Engineer: The target is SpoIVB peptidase from Intestinibacillus sp. NTUH-41-i26, and the binder is a nanobody.

Target sequence: MASDGEVHTGKAVILSNIDGDETKEYEIEILKLMPDARDGRDMLIRITDAGLLAKTGGIVQGMSGSPILQNGKIVGAVTHVLVNNPAEGYGILISNMLDEVLPNVTENAS

Starting design: QVQLVETGGGLVQPGGSLRLSCTASGFTVSVQVMTWYRQAPGKQRELVAVIIPLIDKTNYTDSVRGRFTISRDNTKNMVYLQMNSLKPEDTAVYYCNVLYDDSWGQGTQVTVSS

Predicted starting complex, target first:
């Protein structure tokens, strides 16, 4: 898990089961990092997997929440697809995602 | 078409148990972050439980910790919420969702009444 800001632009993959079979890795590229956005658009991503592009044209319904991995570590999750360009979409950084779903209720500094 | 259907709610007495089920279609639950939320009448929807499969992590709101267990069955493409030691304050409509999906199901009503 790359929760220390080890995320960088470049090659990455998403894990998804769009074929309804097993989890598969699909090649993507992280185009831009926007960690201050705080609206689930921390990363701009592009599908580069030729097979996925040929089959679906890019990110499809059901891929929201799919993990994004870089260098074998979870760096985030898919959040949005661009309506005008399904080959591109947004992701949230893993640290921001965890802050939203794993609030520090048991470790709260009172 | 992505769809999530919650079932398993009902009327139960305090101290009882229920298991809620969430059936997913159009995707699989094997790697995605899955949540249970609940909404009591007149209150905001609140996170109850979350499961993050790839880091083997679960979390719960404090009021249910130790009593509720989120789990999943990848072969049936289902997520479960096992609710034990139920209390009247657990009465709510319970919703299952994939994190960051803005589509919500109808939910399933859980009523705990003495």
């Amino acid at each position: 898990m790359a929760s220390d800001g080890e995320v960088h632009t470049g090659k990455a993959v998403i894990l998804s089961n769009i074929d309804g079979d097993e989890t598969k890795e699909y090649e993507i590229e992280i185009l831009k990092l926007m960690p201050d956005a705080r609206d689930g658009r921390d990363m701009l991503i592009r599908i580069t997997d030729a097979g996925l592009l040929a089959k679906t044209g890019g990110i499809v319904q059901g891929m929201s929440g799919s993990p994004i991995l870089q260098n074998g570590k979870i760096v985030g999750a898919v959040t949005h697809v661009l309506v005008n360009n399904p080959a591109e979409g947004y992701g949230i950084l893993i640290s921001n995602m965890l802050d939203e779903v794993l609030p520090n209720v048991t470790e709260n500094a009172s | 078409q992505v769809q999530l259907v919650e079932t398993g709610g009902g009327l139960v007495q305090p101290g009882g148990s229920l298991r809620l089920s969430c059936t997913a279609s159009g995707f699989t639950v094997s790697v995605q972050v899955m949540t249970w939320y609940r909404q009591a009448p007149g209150k905001q929807r609140e996170l109850v439980a979350v499961i993050i499969p790839l880091i083997d992590k679960t979390n719960y709101t404090d009021s249910v910790r130790g009593r509720f267990t989120i789990s999943r069955d990848n072969t049936k493409n289902m997520v479960y919420l096992q609710m034990n030691s139920l209390k009247p304050e657990d009465t709510a409509v319970y919703y299952c969702n994939v994190l960051y999906d803005d589509s919500w199901g109808q939910g399933t009503q859980v009523t705990v009444s003495s």

How does this design sit?

Analyst: All structures and binding outcomes here are predicted rather than measured. With each chain numbered sequentially, the binder's CDR1 meets target Leu15, Asn17 and Thr23, and binder Gln32 hydrogen-bonds to the target's loop backbone at Gly62 and Ser64. CDR2 lies against hydrophobic target residues, including Pro67, Ile74 and Leu102. CDR3 reaches target strand residues Thr79 and Ile92 and helix residue Met97.

Engineer: What does Tyr100→Phe in CDR3 do?

Analyst: It gives a better predicted binder and becomes the baseline. Tyrosine contacts target Thr79, Ile92 and Met97 and hydrogen-bonds to Glu100. Phenylalanine, in a shifted pose, sits against target Gly40, Thr79, His80 and Val105. Removing the hydroxyl may let the ring settle into a more suitable site, even though binder Ser30 also loses its hydrogen bonds.

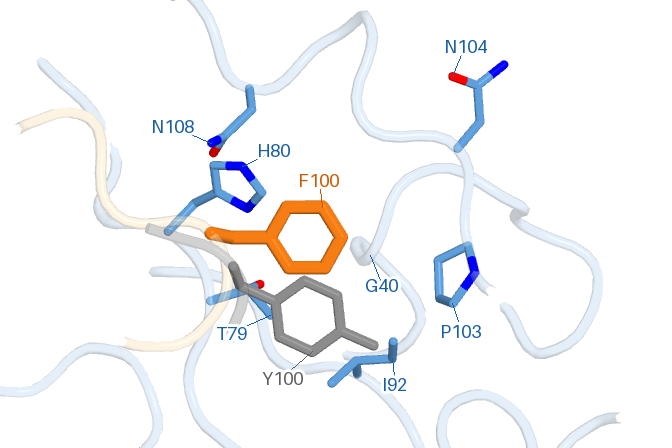
Tyr100→Phe near target Gly40, Thr79 and His80, with the old side chain gray, the new one orange and target residues blue. Throughout, dashed lines are the polar contacts of just the one model drawn; only those that persist from model to model count as bonds in the text.

Engineer: And Asp101→Gly, next door?

Analyst: This is expected to help, and it carries forward. Aspartate only grazes target Gln61 and Ser64, and glycine only grazes Ser64. Elsewhere, binder Val31 gains contact with target Leu15, and binder Asn59 hydrogen-bonds to the backbone of target Leu98. Shedding a poorly used charge or freeing the backbone could explain the gain.

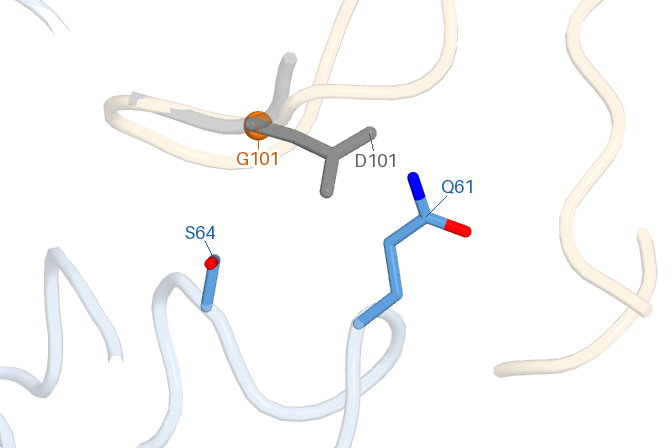
Asp101→Gly beside target Gln61 and Ser64.

Engineer: What about Leu99→Phe together with Phe100→Tyr in CDR3?

Analyst: The pair is predicted to bind worse, so the baseline stands. Leu99 touches target Met97, while Phe99 adds target Ile92, Val101 and a backbone hydrogen bond with Gly65. Tyr100 regains the bond to target Glu100 but gives up Asp39, Pro103 and Val105. The pose shifts, and the binder's framework loses contacts. The hydroxyl may again be unfavorable, though this trial cannot separate the substitutions.

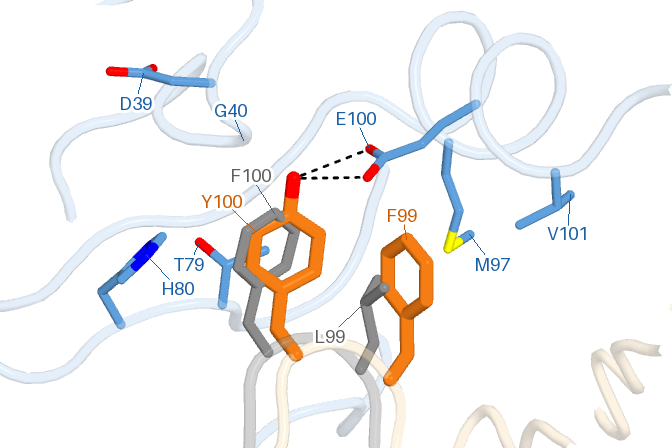
Leu99→Phe and Phe100→Tyr among target Thr79, His80, Met97 and Glu100.

Engineer: How does Val50→Leu in CDR2 fare?

Analyst: It is predicted to bind more tightly and is kept. Valine scarcely reaches target Met97 and Leu102, whereas leucine rests against both. The longer side chain probably fills a hydrophobic gap beside the target's helix, outweighing the loss of binder Asn59's bond to target Leu98.

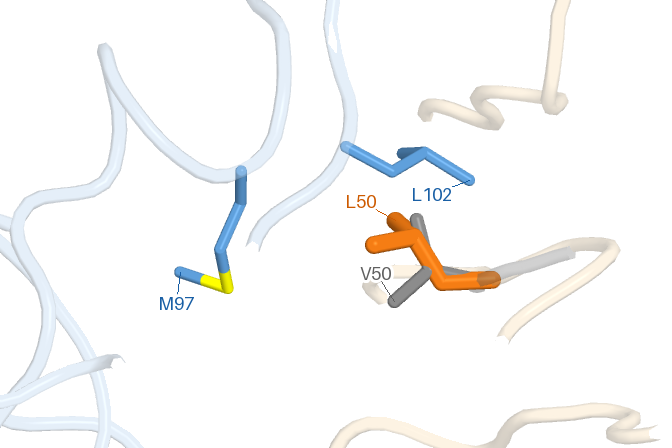
Val50→Leu with target Met97 and Leu102.

Engineer: What happens with Val98→Thr and Asp102→Ser in CDR3?

Analyst: The design is more likely to bind, by the model, and both enter the baseline. Threonine keeps valine's contact with target Ser64 and adds a hydrogen bond to its backbone. Serine gives up aspartate's bond to target Gln61. Meanwhile, binder Leu99, Phe100 and Gly101 gain backbone hydrogen bonds to target Ser64. A hydroxyl on a valine-sized side chain plausibly suits this polar loop, but the credit belongs to the pair.

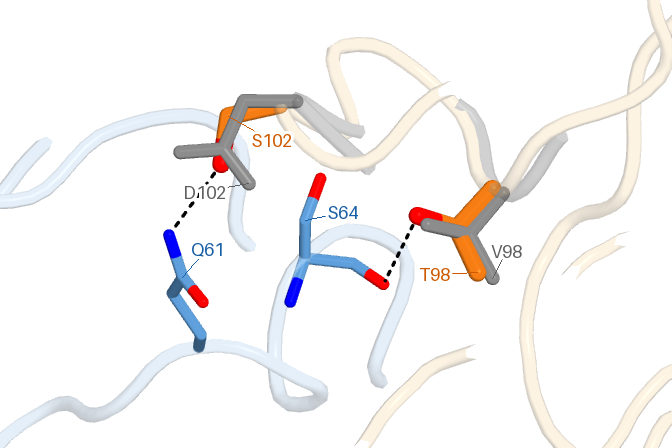
Val98→Thr and Asp102→Ser beside target Gln61 and Ser64.

Engineer: And Lys57→Arg in CDR2?

Analyst: Predicted binding is about the same, so lysine stays. Both long, positively charged side chains lean on target Leu98 and apparently serve equally well. Binder Pro53 gains a contact, while binder Val31 and Gln32 lose some.

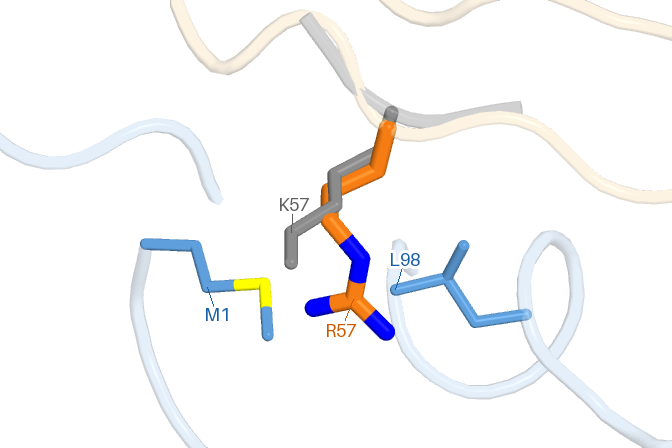
Lys57→Arg near target Met1 and Leu98.

Engineer: What about Val31→Phe in CDR1 with Phe100→Leu in CDR3?

Analyst: That is a far poorer predicted binder, and neither is kept. Phe31 retains valine's contact with target Leu15 but loses Pro67. Leu100 keeps target His80 and Val105 and reaches Thr106 and Glu107, but loses Asp39, Gly40, Thr79, Pro103 and the bond to Ser64. Leucine may fill the aromatic site badly, or the ring at binder position 31 may be too bulky.

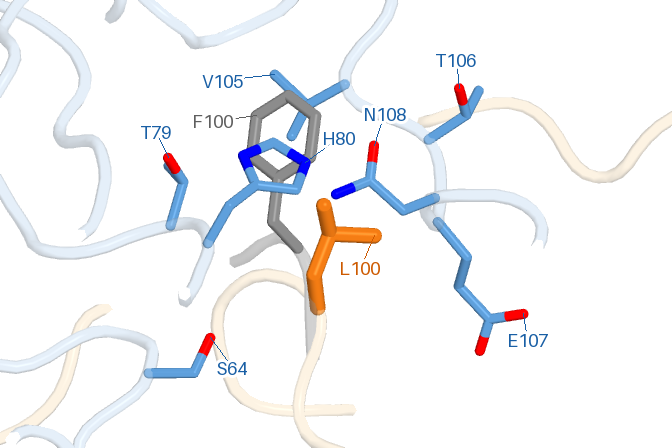
Phe100→Leu among target Ser64, Thr79, His80 and Val105.

Engineer: How about Val31→Thr in CDR1 with Ser102→Gly in CDR3?

Analyst: By the model, this design is far less likely to bind, and the baseline holds. Val31 normally touches target Leu15 and Pro67, while Ser102 only brushes target Gln61. The variant has no reliable placement, so there are no new contacts to compare. A polar group on that hydrophobic patch or a looser CDR3 could be responsible.

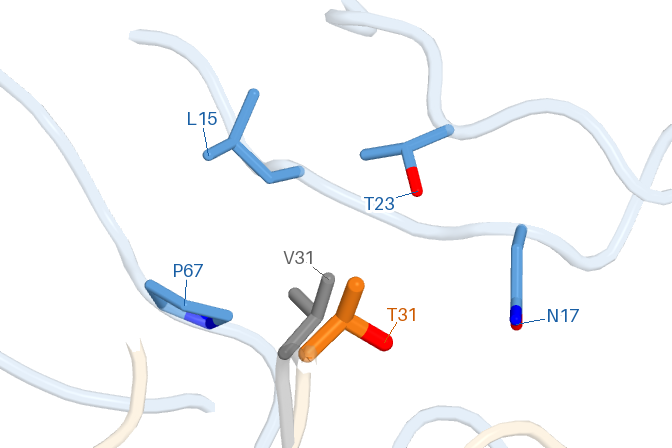
Val31→Thr laid onto the earlier design's pose, near target Leu15, Asn17, Thr23 and Pro67.

Engineer: What does Thr28→Ser do in CDR1?

Analyst: It leaves predicted binding essentially unchanged and is not adopted. Threonine lies against target Asn17 and hydrogen-bonds to it, whereas serine hardly reaches it. That suggests this contact contributes little.

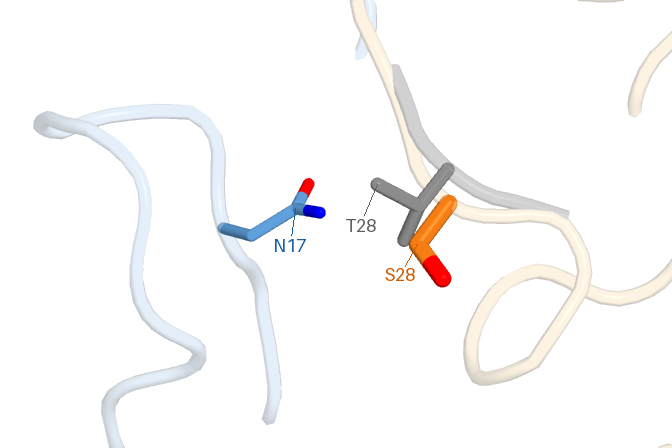
Thr28→Ser beside target Asn17.

Engineer: And Ser103→Gln in CDR3?

Analyst: It is expected neither to help nor to hurt, so serine remains. Glutamine turns a marginal contact with target Gln61 into a hydrogen bond. That bond may only repay the cost of displacing water and restraining a flexible side chain.

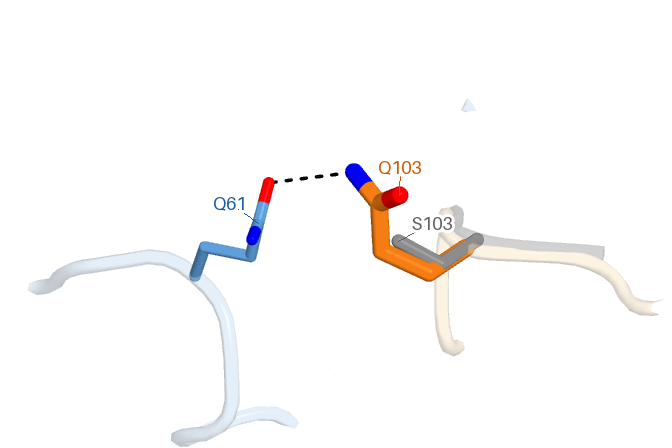
Ser103→Gln beside target Gln61.

Engineer: What comes of Leu54→Ile in CDR2?

Analyst: The design is predicted to bind about as well, and leucine stays. Both isomers touch target strand residues Leu15 and Pro67. Isoleucine adds target Ile74, but binder Ile55 loses target Ile94. Either hydrophobic shape seems acceptable.

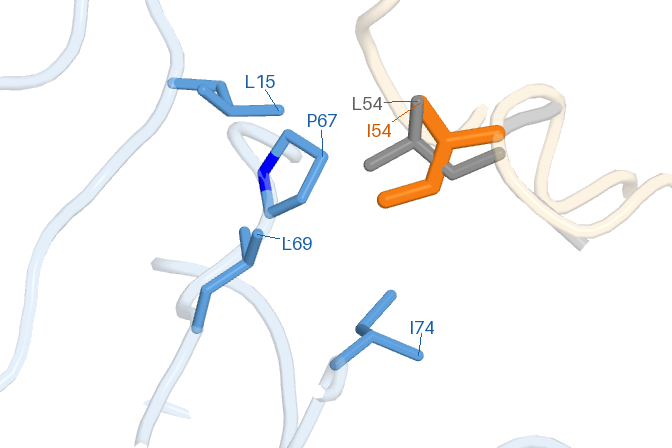
Leu54→Ile among target Leu15, Pro67, Leu69 and Ile74.

Engineer: What about Leu50→Ser with Ile52→Gly, both in CDR2?

Analyst: Together they are expected to hurt greatly, and they are dropped. In the baseline, Leu50 meets target Met97, and Ile52 covers the target's helix at Ile94, Met97 and Leu98. The variant cannot be placed with confidence. Stripping away both hydrophobic side chains probably removes the grip on that helix, though their separate shares are unknown.

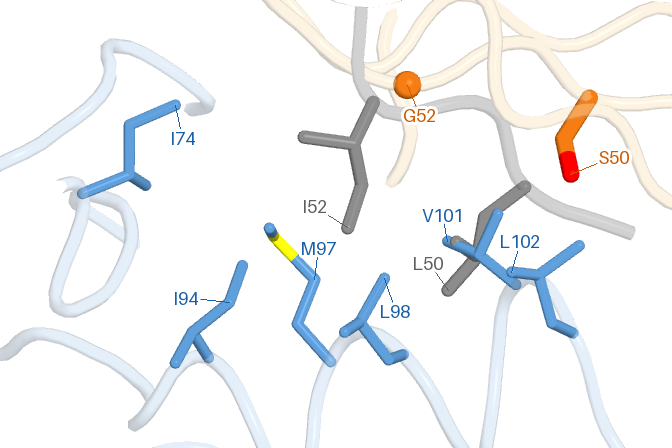
Leu50→Ser and Ile52→Gly near target Ile94, Met97, Leu98 and Leu102.

Engineer: How does Leu54→Glu in CDR2 fare?

Analyst: It is predicted to bind more weakly, so the baseline is unchanged. Where leucine lies against target Leu15 and Pro67, glutamate only skims Leu15. Binder Val31 loses the same patch, although binder Gln32 gains a bond to the backbone of target Ser66. Since isoleucine is tolerated here, the likely problem is charge on a nonpolar surface.

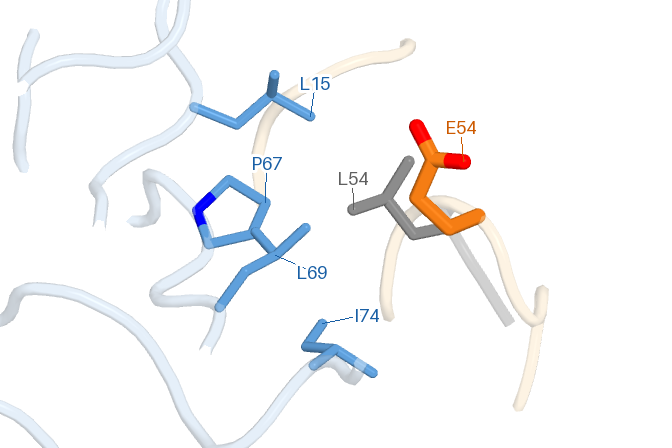
Leu54→Glu among target Leu15, Pro67, Leu69 and Ile74.

Engineer: And Ile52→Phe, in the same loop?

Analyst: The design is predicted to bind far worse and is set aside. Isoleucine fits against target Ile94, Met97 and Leu98, but no dependable pose emerges with phenylalanine. Both are hydrophobic, so shape probably matters, with too little room for a rigid ring.

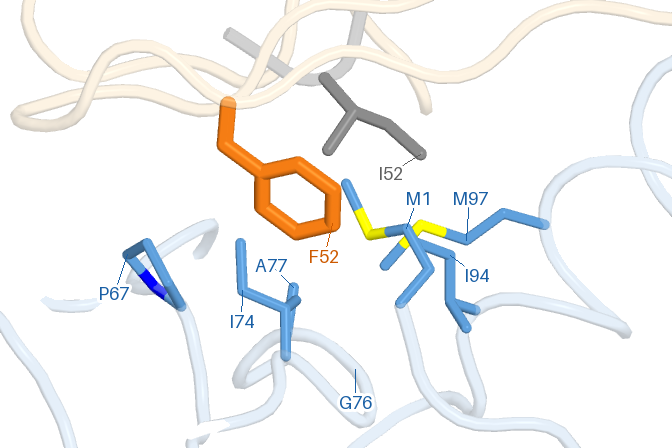
Ile52→Phe near target Pro67, Ile74, Ile94 and Met97.

Engineer: What does Gly101→Ala do in CDR3?

Analyst: It makes a poorer predicted binder, so glycine stays. Glycine's backbone hydrogen bond to target Ser64 disappears, and alanine only brushes target Glu107. Binder Leu99 gains contacts, but binder Gln32 loses its hold on target Ser66. With glycine favored over both aspartate and alanine, the loop may need a backbone shape or close approach that a side chain hinders.

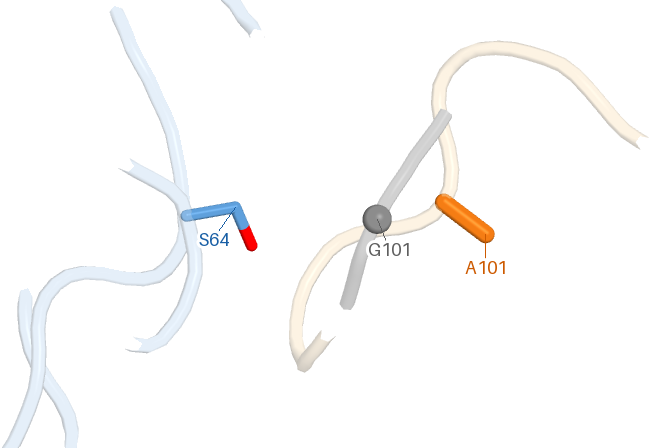
Gly101→Ala beside target Ser64.

Engineer: What about Ser30→Gly with Val31→Ile in CDR1?

Analyst: The pair is predicted to bind better and becomes the baseline. Neither serine nor glycine holds a consistent target contact, and isoleucine touches target Leu15 and Pro67 as valine does. Binder Val2, Phe27 and Leu99 gain contacts with target Gln61, Gly62 and Ile92, respectively, while binder Gln32 loses target Ser66. The local contacts do not explain the gain, which may come from CDR1 resettling in response to either substitution.

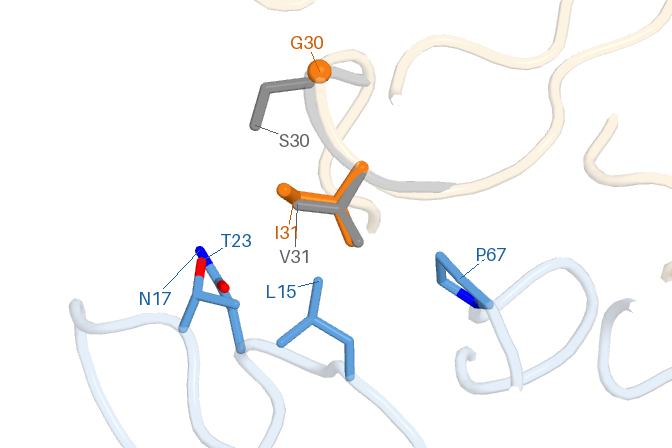
Ser30→Gly and Val31→Ile near target Leu15, Asn17, Thr23 and Pro67.

Engineer: Which design is best overall?

Analyst: That baseline, which carries Ser30→Gly, Val31→Ile, Val50→Leu, Val98→Thr, Tyr100→Phe, Asp101→Gly and Asp102→Ser. It is a far better predicted binder than the start, with a confidently modelled interface.

Final design: QVQLVETGGGLVQPGGSLRLSCTASGFTVGIQVMTWYRQAPGKQRELVALIIPLIDKTNYTDSVRGRFTISRDNTKNMVYLQMNSLKPEDTAVYYCNTLFGSSWGQGTQVTVSS

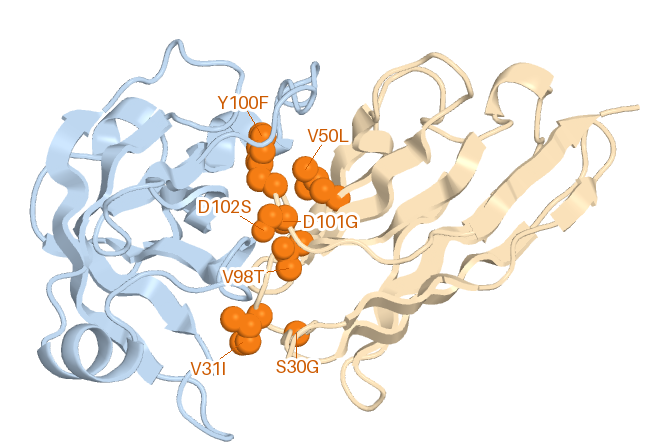
The whole final complex, with the target pale blue, the binder pale orange and side chains that differ from the start as orange spheres.

Engineer: So what does this target want from a binder?

Analyst: The predictions favor aliphatic side chains over its hydrophobic surfaces. Binder Leu50 and Ile52 cover the target's helix around Met97, while binder Ile31 and leucine or isoleucine at position 54 suit the patch around target Leu15 and Pro67. In CDR3, they favor Phe100 against target Thr79, His80 and Val105, and Gly101 close to target Ser64. Binder Gln32 and Thr98 also hydrogen-bond to that target loop, although Gln32 is never varied, and Thr98, like Ile31, is supported only as part of a pair.

They disfavor a ring at binder position 52, a negative charge at 54, tyrosine at 100, a side chain at 101, and shrinking 50 and 52 together. Phenylalanine or threonine at 31 and leucine at 100 are suspect, on paired evidence only. The substitutions at binder positions 28, 57 and 103 make little predicted difference, so close hydrophobic fit and hydrogen bonding around target Ser64 appear to deserve priority.